Fitting a nanobody to an acidic protein surface

An acidic surface poses a chemical problem, because its carboxylates are costly to remove from water unless a binder offers them polar partners. The target here, a bacterial calcium-binding protein, presented such a site, with aspartates and glutamates lying among leucines and aromatic rings.

Target sequence: MDPDDARSEYQGWWIYIDPDEHLVELVDLDLDLDTLCDLLRCDATDLIELNEPFLGYVDGEGEWQERQTRWYLQGRECWGPMVVFRYLSEEEGPGSCSYEDLEQFEEWVDFY

Starting nanobody sequence: EVQLLESGGGEVQPGGSLRLSCAASGFTFSDYLMSWYRQAPGKQREWVSTIWSGGSAYYAESVKGRFTISRDNAKNTLYLQMSSLRAEDTAVYYCAKPVPSGDFFTHGGFAFAYWGQGTLVTVKP

Modelled complex:
Amino acid sequence: MDPDDARSEYQGWWIYIDPDEHLVELVDLDLDLDTLCDLLRCDATDLIELNEPFLGYVDGEGEWQERQTRWYLQGRECWGPMVVFRYLSEEEGPGSCSYEDLEQFEEWVDFY
Amino acid sequence: EVQLLESGGGEVQPGGSLRLSCAASGFTFSDYLMSWYRQAPGKQREWVSTIWSGGSAYYAESVKGRFTISRDNAKNTLYLQMSSLRAEDTAVYYCAKPVPSGDFFTHGGFAFAYWGQGTLVTVKP
Repeated sequence: MDPDDARSEYQGWWIYIDPDEHLVELVDLDLDLDTLCDLLRCDATDLIELNEPFLGYVDGEGEWQERQTRWYLQGRECWGPMVVFRYLSEEEGPGSCSYEDLEQFEEWVDFY
Repeated sequence: EVQLLESGGGEVQPGGSLRLSCAASGFTFSDYLMSWYRQAPGKQREWVSTIWSGGSAYYAESVKGRFTISRDNAKNTLYLQMSSLRAEDTAVYYCAKPVPSGDFFTHGGFAFAYWGQGTLVTVKP
């Protein structure tokens, strides 16, 4: 399936949400699959739609969600950590989040 | 498990129309943006169009004005209405669920682990 795309990582600013640590933070890192799996504490990931233009990487093993910490994003039930980025286009890849985005997610996230 | 099944391909004359469908199962379809890709013989796979669950649609420049992506969330189905078809549109068309799996940064920074076997569209020269 993989075409000749040689890019295996994206440098940028991502919003990291860890419900076990009650953290919502903007992180500066090279995002590749290994790093993503480490942040999400999983072996496989999934990509879900959030409020446009945001997308979220989550644990792809949905059948085990009840064993993860529950939290809410504007009332939407979420389970476990999440890594958030902005959709730019298929050609540009994942876009960085800003400090204004972080402030917005701090208001949207409810760990309780 | 996630399954994507494309259909609707066939042979058409230049200027003709086709409507492609993609039946999706094994995931909550309405939680995900969905895409169409295509691959012509001897070419790299090419992004065609993407639609968010709320209906916002994006198109590659080569298909703007000729192709329309749509979805029916109640039926778990993605569509691509193609019109004004040209020989260069000849390709196998793939429906894709964007997930990072094995090909994390394929085609604009999205990876997808799930796509169907494709449906062939042939526009006669």

Structures and outcomes alike were computed, with a modelled interface rather than an assay deciding each comparison. Residues are numbered sequentially along each chain, not by an antibody scheme. Each trial modified the template, meaning the best design so far.

The first trial made Phe105Ala in CDR3, the nanobody's third binding loop, removing a ring that lay against the target's Glu9, Tyr10, Leu31 and Pro94. Predicted binding strength seemed level with the template, which was kept. Alanine only grazed target Tyr10, suggesting that the ring's contacts had been worth little.

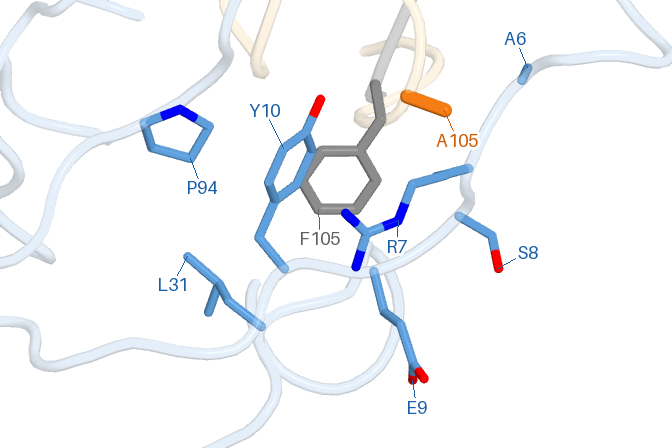
Phe105Ala is shown with the old side chain in gray, the new one in orange, and target residues including Tyr10, Leu31 and Pro94 in blue. These views use one predicted model apiece and draw its polar contacts as dashes; the text goes by what most predictions agree on, which may be fewer bonds.

The second trial combined Trp52Arg in CDR2 with Phe104Tyr and Phe105Val in CDR3. Trp52 had covered target Glu49, Glu52, Pro53, Phe54, Leu55 and Tyr87, while Phe104 met target Asp32, Leu33, Leu36 and Tyr57. With these substitutions, the target was expected to be held equally tightly, and the template stood. In a shifted pose, Arg52 kept much of that coverage and formed a salt bridge with target Glu49, perhaps compensating for the missing ring. Tyr104 moved to target Leu47, Phe85 and Tyr87.

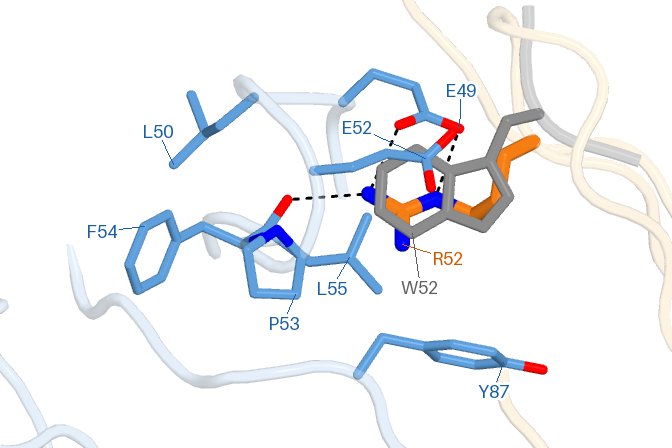
Trp52Arg is shown with target Glu49, Glu52, Phe54, Leu55 and Tyr87.

The third trial, Phe105Lys, put a positive charge in place of the ring beside target Glu9 and Tyr10. Compared with the template, its modelled binding was judged equivalent, and it was not retained. Lysine brushed target Ala6 without forming a salt bridge, so position 105 again appeared tolerant.

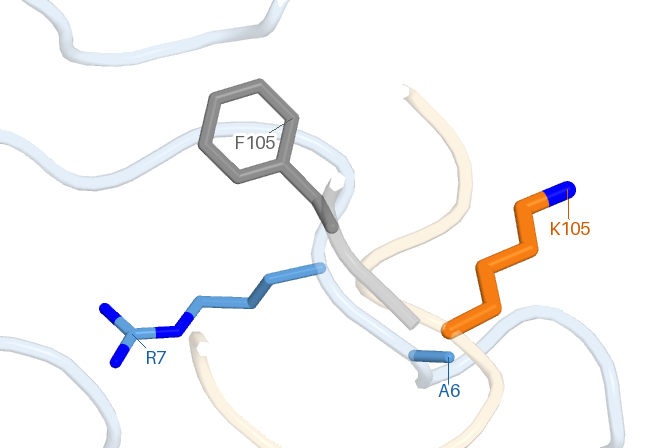
Phe105Lys is shown near target Ala6 and Arg7, with the earlier binder laid onto the variant's pose.

The fourth trial joined Tyr32His in CDR1 to Pro98Gly and Phe104Leu in CDR3. Tyr32 had hydrogen-bonded to target Asp46 and rested on Leu47 and Ile48, while Pro98 just reached the same leucine. The set was predicted to leave binding unchanged and was put aside. The pose shifted, His32 bonded to the backbone of target Leu47, and Leu104 moved to target Arg7 and Ser8. New packing by the binder's Val99 and Phe105 may have balanced the losses.

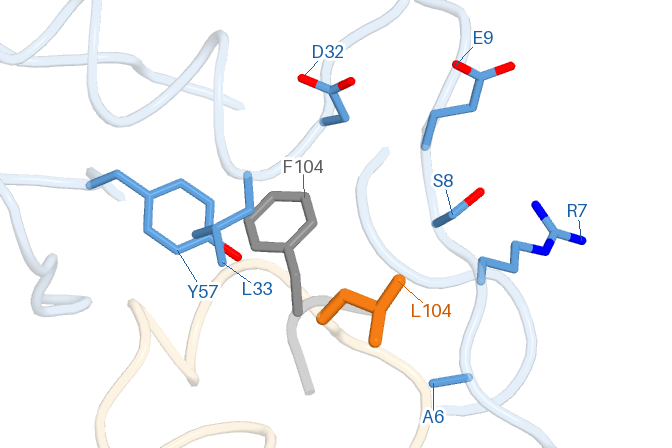
Phe104Leu is shown with target Arg7, Ser8, Asp32, Leu33 and Tyr57.

The fifth trial, Tyr32Arg, changed only the tyrosine bonded to target Asp46. Computed binding strength seemed level with the template, which remained in use. Arginine made only slight contact with target Glu49, and the binder's Asp31 lost its backbone bond to that residue. A positive charge near carboxylates apparently did not guarantee a useful pairing.

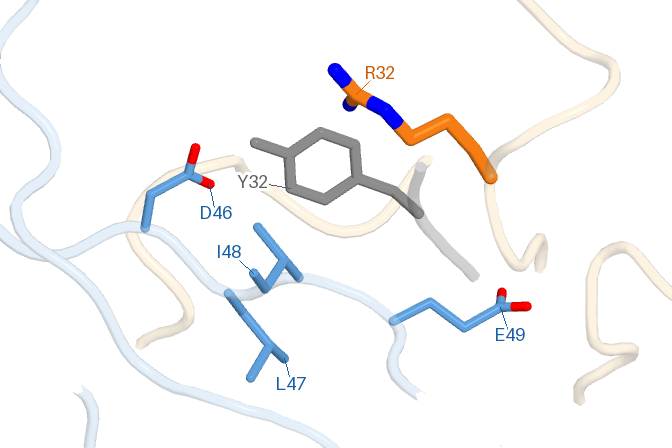
Tyr32Arg is shown with target Asp46, Leu47, Ile48 and Glu49.

The sixth trial, Phe112Leu, altered a CDR3 residue with no lasting target contact. The variant was expected to hold the target just as tightly and was not adopted. Leucine also stayed clear of the target, which probably explained the result.

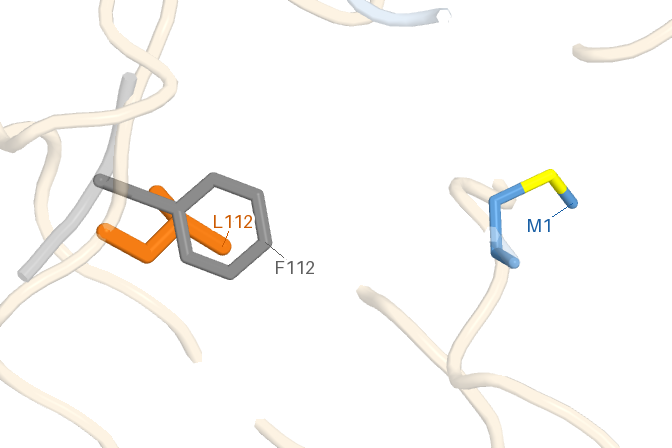
Phe112Leu is shown with target Met1.

The seventh trial made Asp31Leu, Ser53Asn and Pro100Ser, one in each binding loop. Asp31 had formed a salt bridge with target Arg76, Ser53 had hydrogen-bonded to target Glu49, and Pro100 had rested on target Thr45, Asp46, Leu47 and Tyr57. Against the template, predicted binding was judged worse, and the set was dropped. The variant could not be placed reliably. Lost polar pairings were a plausible cause, but no substitution could be singled out.

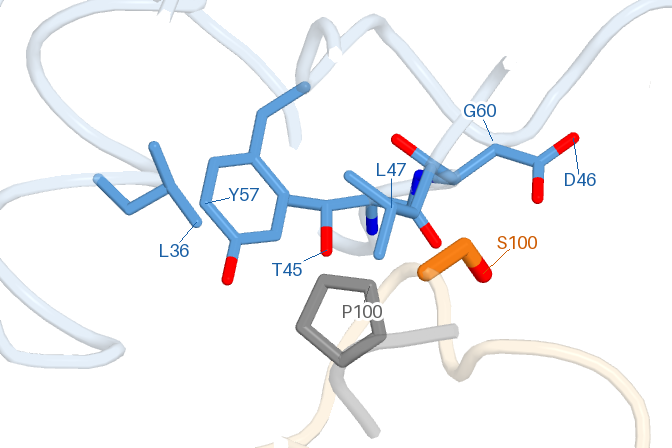
Pro100Ser is shown on the template's pose, near target Thr45, Asp46, Leu47 and Tyr57.

The eighth trial, Phe110Trp, enlarged a CDR3 ring that touched target Leu47, Leu55 and Tyr87. It was predicted to leave binding unchanged, so phenylalanine stayed. Tryptophan additionally reached target Phe85, Glu90, Gly93 and Pro94 and made new hydrogen bonds. The contacts did not explain why this brought no gain.

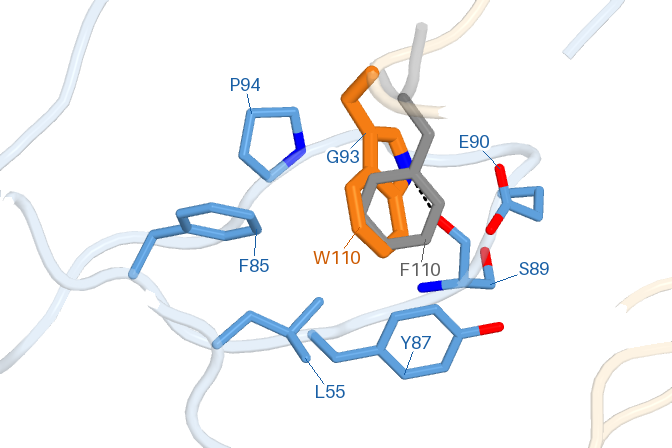
Phe110Trp is shown with target Leu55, Phe85, Tyr87, Glu90 and Pro94.

The ninth trial combined Ser35His in CDR1 with Val99Met and Pro100His in CDR3. Ser35 had skimmed target Glu90, and Val99 had skimmed target Asp46 and Leu47, where Pro100 sat. Modelled binding strength seemed level with the template, which was retained. The pose shifted and His35 settled against target Glu90, while His100 made only light contacts, so gains and losses may have cancelled.

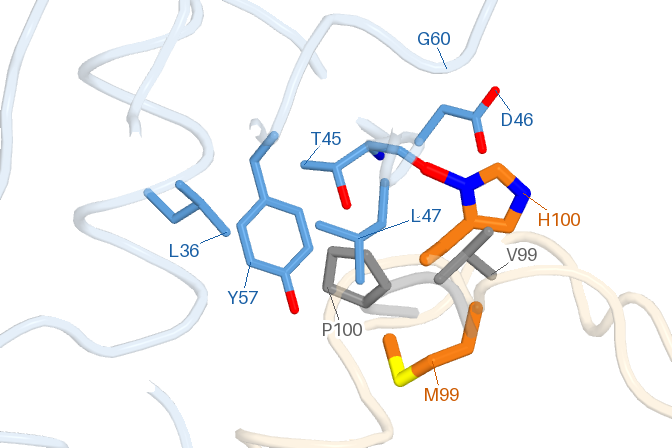
Pro100His and Val99Met are shown with target Thr45, Asp46, Leu47 and Tyr57.

The tenth trial made Ser53Asp, Pro98Leu and Phe104Arg, at residues that had touched the target's Glu49, Leu47 and helical Leu33 and Leu36, respectively. The target was expected to be held more weakly, and the set was rejected. No dependable pose emerged. Aspartate beside a glutamate, or arginine among leucines, could each have been unfavorable.

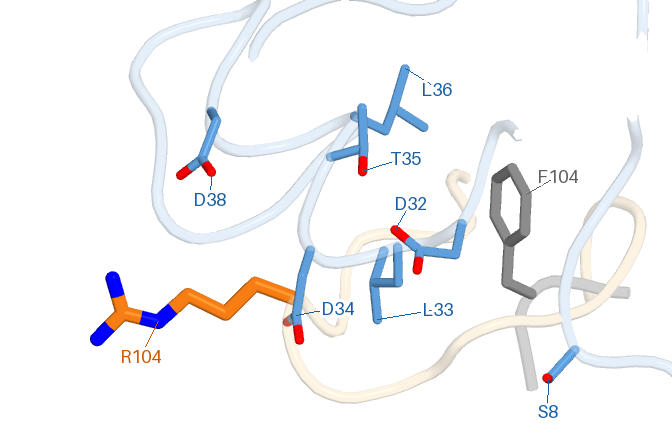
Phe104Arg is shown on the template's pose, near target Asp32, Leu33 and Leu36.

The eleventh trial, Trp52Leu, changed only the broad ring spanning target Glu49, Pro53, Leu55 and Tyr87. Its computed binding was judged worse than the template's, so tryptophan stayed. The complex could not be modelled with confidence. Since arginine had been tolerated here in combination, leucine perhaps lacked the reach or hydrogen-bond donor that both longer side chains offered.

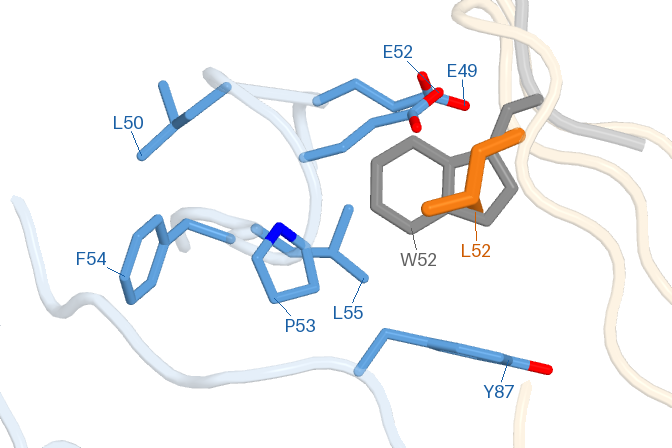
Trp52Leu is shown with target Glu49, Pro53, Leu55 and Tyr87.

The twelfth trial combined Tyr58Leu in CDR2 with Phe104Trp and Phe105Tyr. Tyr58 had bonded to target Glu52 and leaned on target Tyr87, while the phenylalanines lay around target Leu33 and Tyr10. The set was predicted to strengthen binding and became the template. In a shifted pose, Leu58 met target Tyr87 and Leu88, Trp104 covered target Phe85, Tyr87, Glu90, Gly93 and Pro94, and Tyr105 stayed on target Tyr10. The binder's Thr50 also gained a hydrogen bond to target Tyr87. Fuller enclosure of that tyrosine may have helped, although the credit belonged to the whole set.

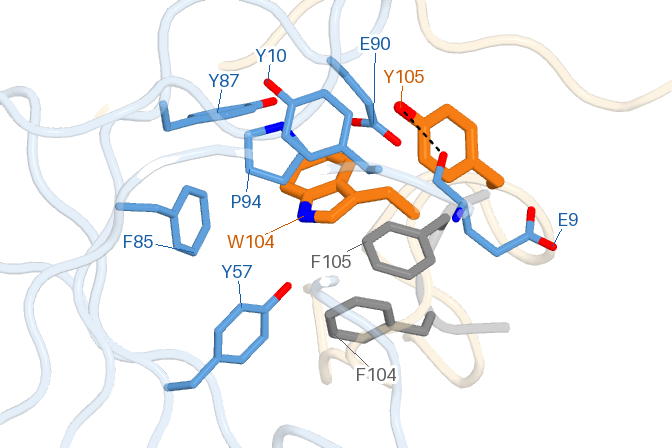
Phe105Tyr and Phe104Trp are shown with target Tyr10, Phe85, Tyr87 and Pro94.

The thirteenth trial introduced Ser56Arg in CDR2 with Pro100Glu and Ser101Arg in CDR3. Ser56 had bonded to target Glu52, Pro100 had lain on target Leu47 and Tyr57, and Ser101 had grazed target Leu33 and Thr45. Predicted binding strength seemed far lower than for the template, which was kept. The pose was uncertain, but a carboxylate on proline's largely nonpolar seat was one possible cause.

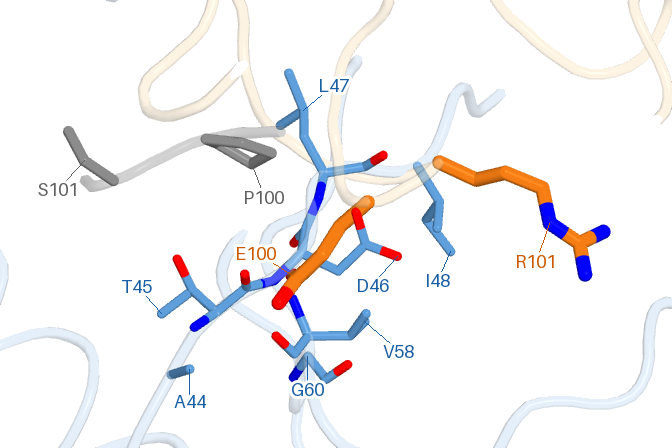
Pro100Glu and Ser101Arg are shown on the template's pose, near target Thr45, Asp46 and Leu47.

The fourteenth trial, Ala111Leu, enlarged a CDR3 residue that had made no consistent target contact. The target was expected to be held more tightly, and this variant became the template. Leu111 packed against target Leu47 and Tyr87, and its backbone bonded to target Glu90. As the pose shifted, the binder's Pro98 closed onto target Leu47 and Trp104 moved to target Tyr10 and Leu31. The gain probably came from burying nonpolar surface that alanine could not reach, together with this rearrangement.

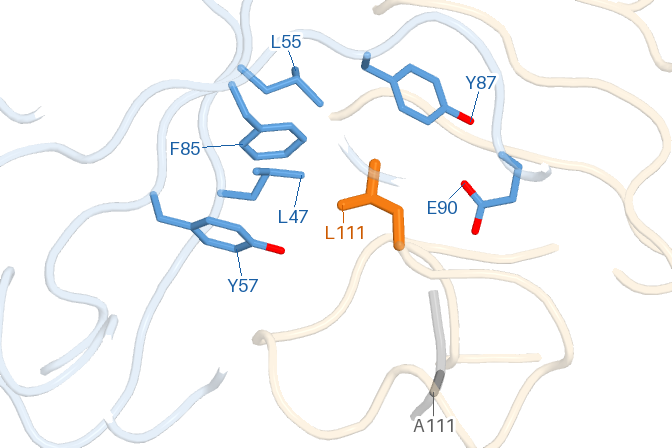
Ala111Leu is shown near target Leu47, Tyr87 and Glu90, with the earlier binder laid onto the variant's pose.

The fifteenth trial made Trp52Phe, Pro98Leu and Trp104Phe. Trp52 had covered the patch around target Leu55, Pro98 had sat on target Leu47, and Trp104 on target Tyr10, Leu31 and Tyr57. Against the template, modelled binding was judged far worse, and the set was discarded. Phe52 and Leu98 no longer packed on those leucines, and the binder's Leu33 lost its backbone bond to target Glu49, although Phe104 still packed broadly. Poorer coverage of the target's strands was a likely cause, though no substitution was isolated.

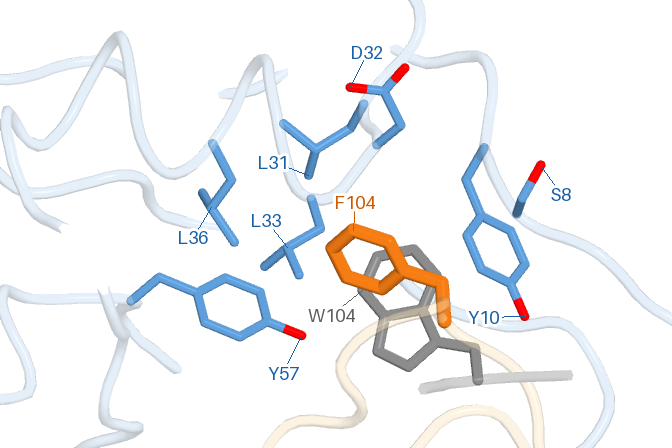
Trp104Phe is shown with target Tyr10, Leu31, Leu36 and Tyr57.

The sixteenth trial, Leu33Lys in CDR1, replaced a leucine that lay against target Glu49, Leu55 and Tyr87 and bonded to that glutamate through its backbone. It was predicted to weaken binding greatly and was rejected. No reliable pose was found. Burying a charge against nonpolar groups presumably cost more than the nearby glutamate could repay.

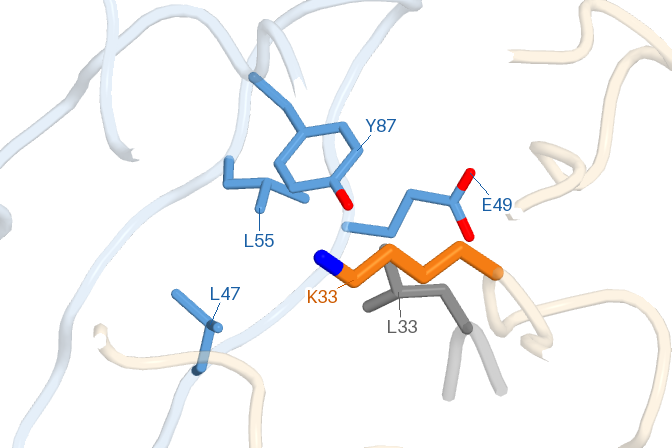
Leu33Lys is shown with target Leu47, Glu49, Leu55 and Tyr87.

The best design therefore carried Tyr58Leu, Phe104Trp, Phe105Tyr and Ala111Leu. Its predicted binding was far better than that of the starting nanobody, with moderate confidence in the modelled interface.

Final sequence: EVQLLESGGGEVQPGGSLRLSCAASGFTFSDYLMSWYRQAPGKQREWVSTIWSGGSALYAESVKGRFTISRDNAKNTLYLQMSSLRAEDTAVYYCAKPVPSGDWYTHGGFLFAYWGQGTLVTVKP

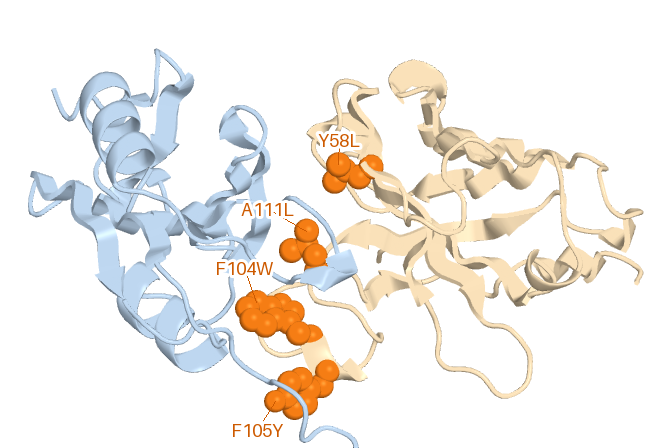
The final complex is shown with the target in pale blue, the binder in pale orange and the substituted side chains as orange spheres.

Overall, the predictions favored nonpolar coverage of the target's Leu47, Leu55 and Tyr87, supplied by the binder's Leu33, a long, broad side chain such as Trp52, and Leu111. Leu58, Trp104 and Tyr105 were favored as a group, and either ring tried at position 110 served. Around this core, the binder's Tyr32, Tyr37, Ser53 and Ser56 offered neutral hydrogen-bond partners to target Asp46, Glu90, Glu49 and Glu52, respectively, although position 32, like 105 and 112, had tolerated change in the starting design. The predictions argued against shrinking position 52 or charging position 33 and, less conclusively, against disturbing Ser53. Despite the target's acidity, no variant that introduced lysine or arginine improved predicted binding.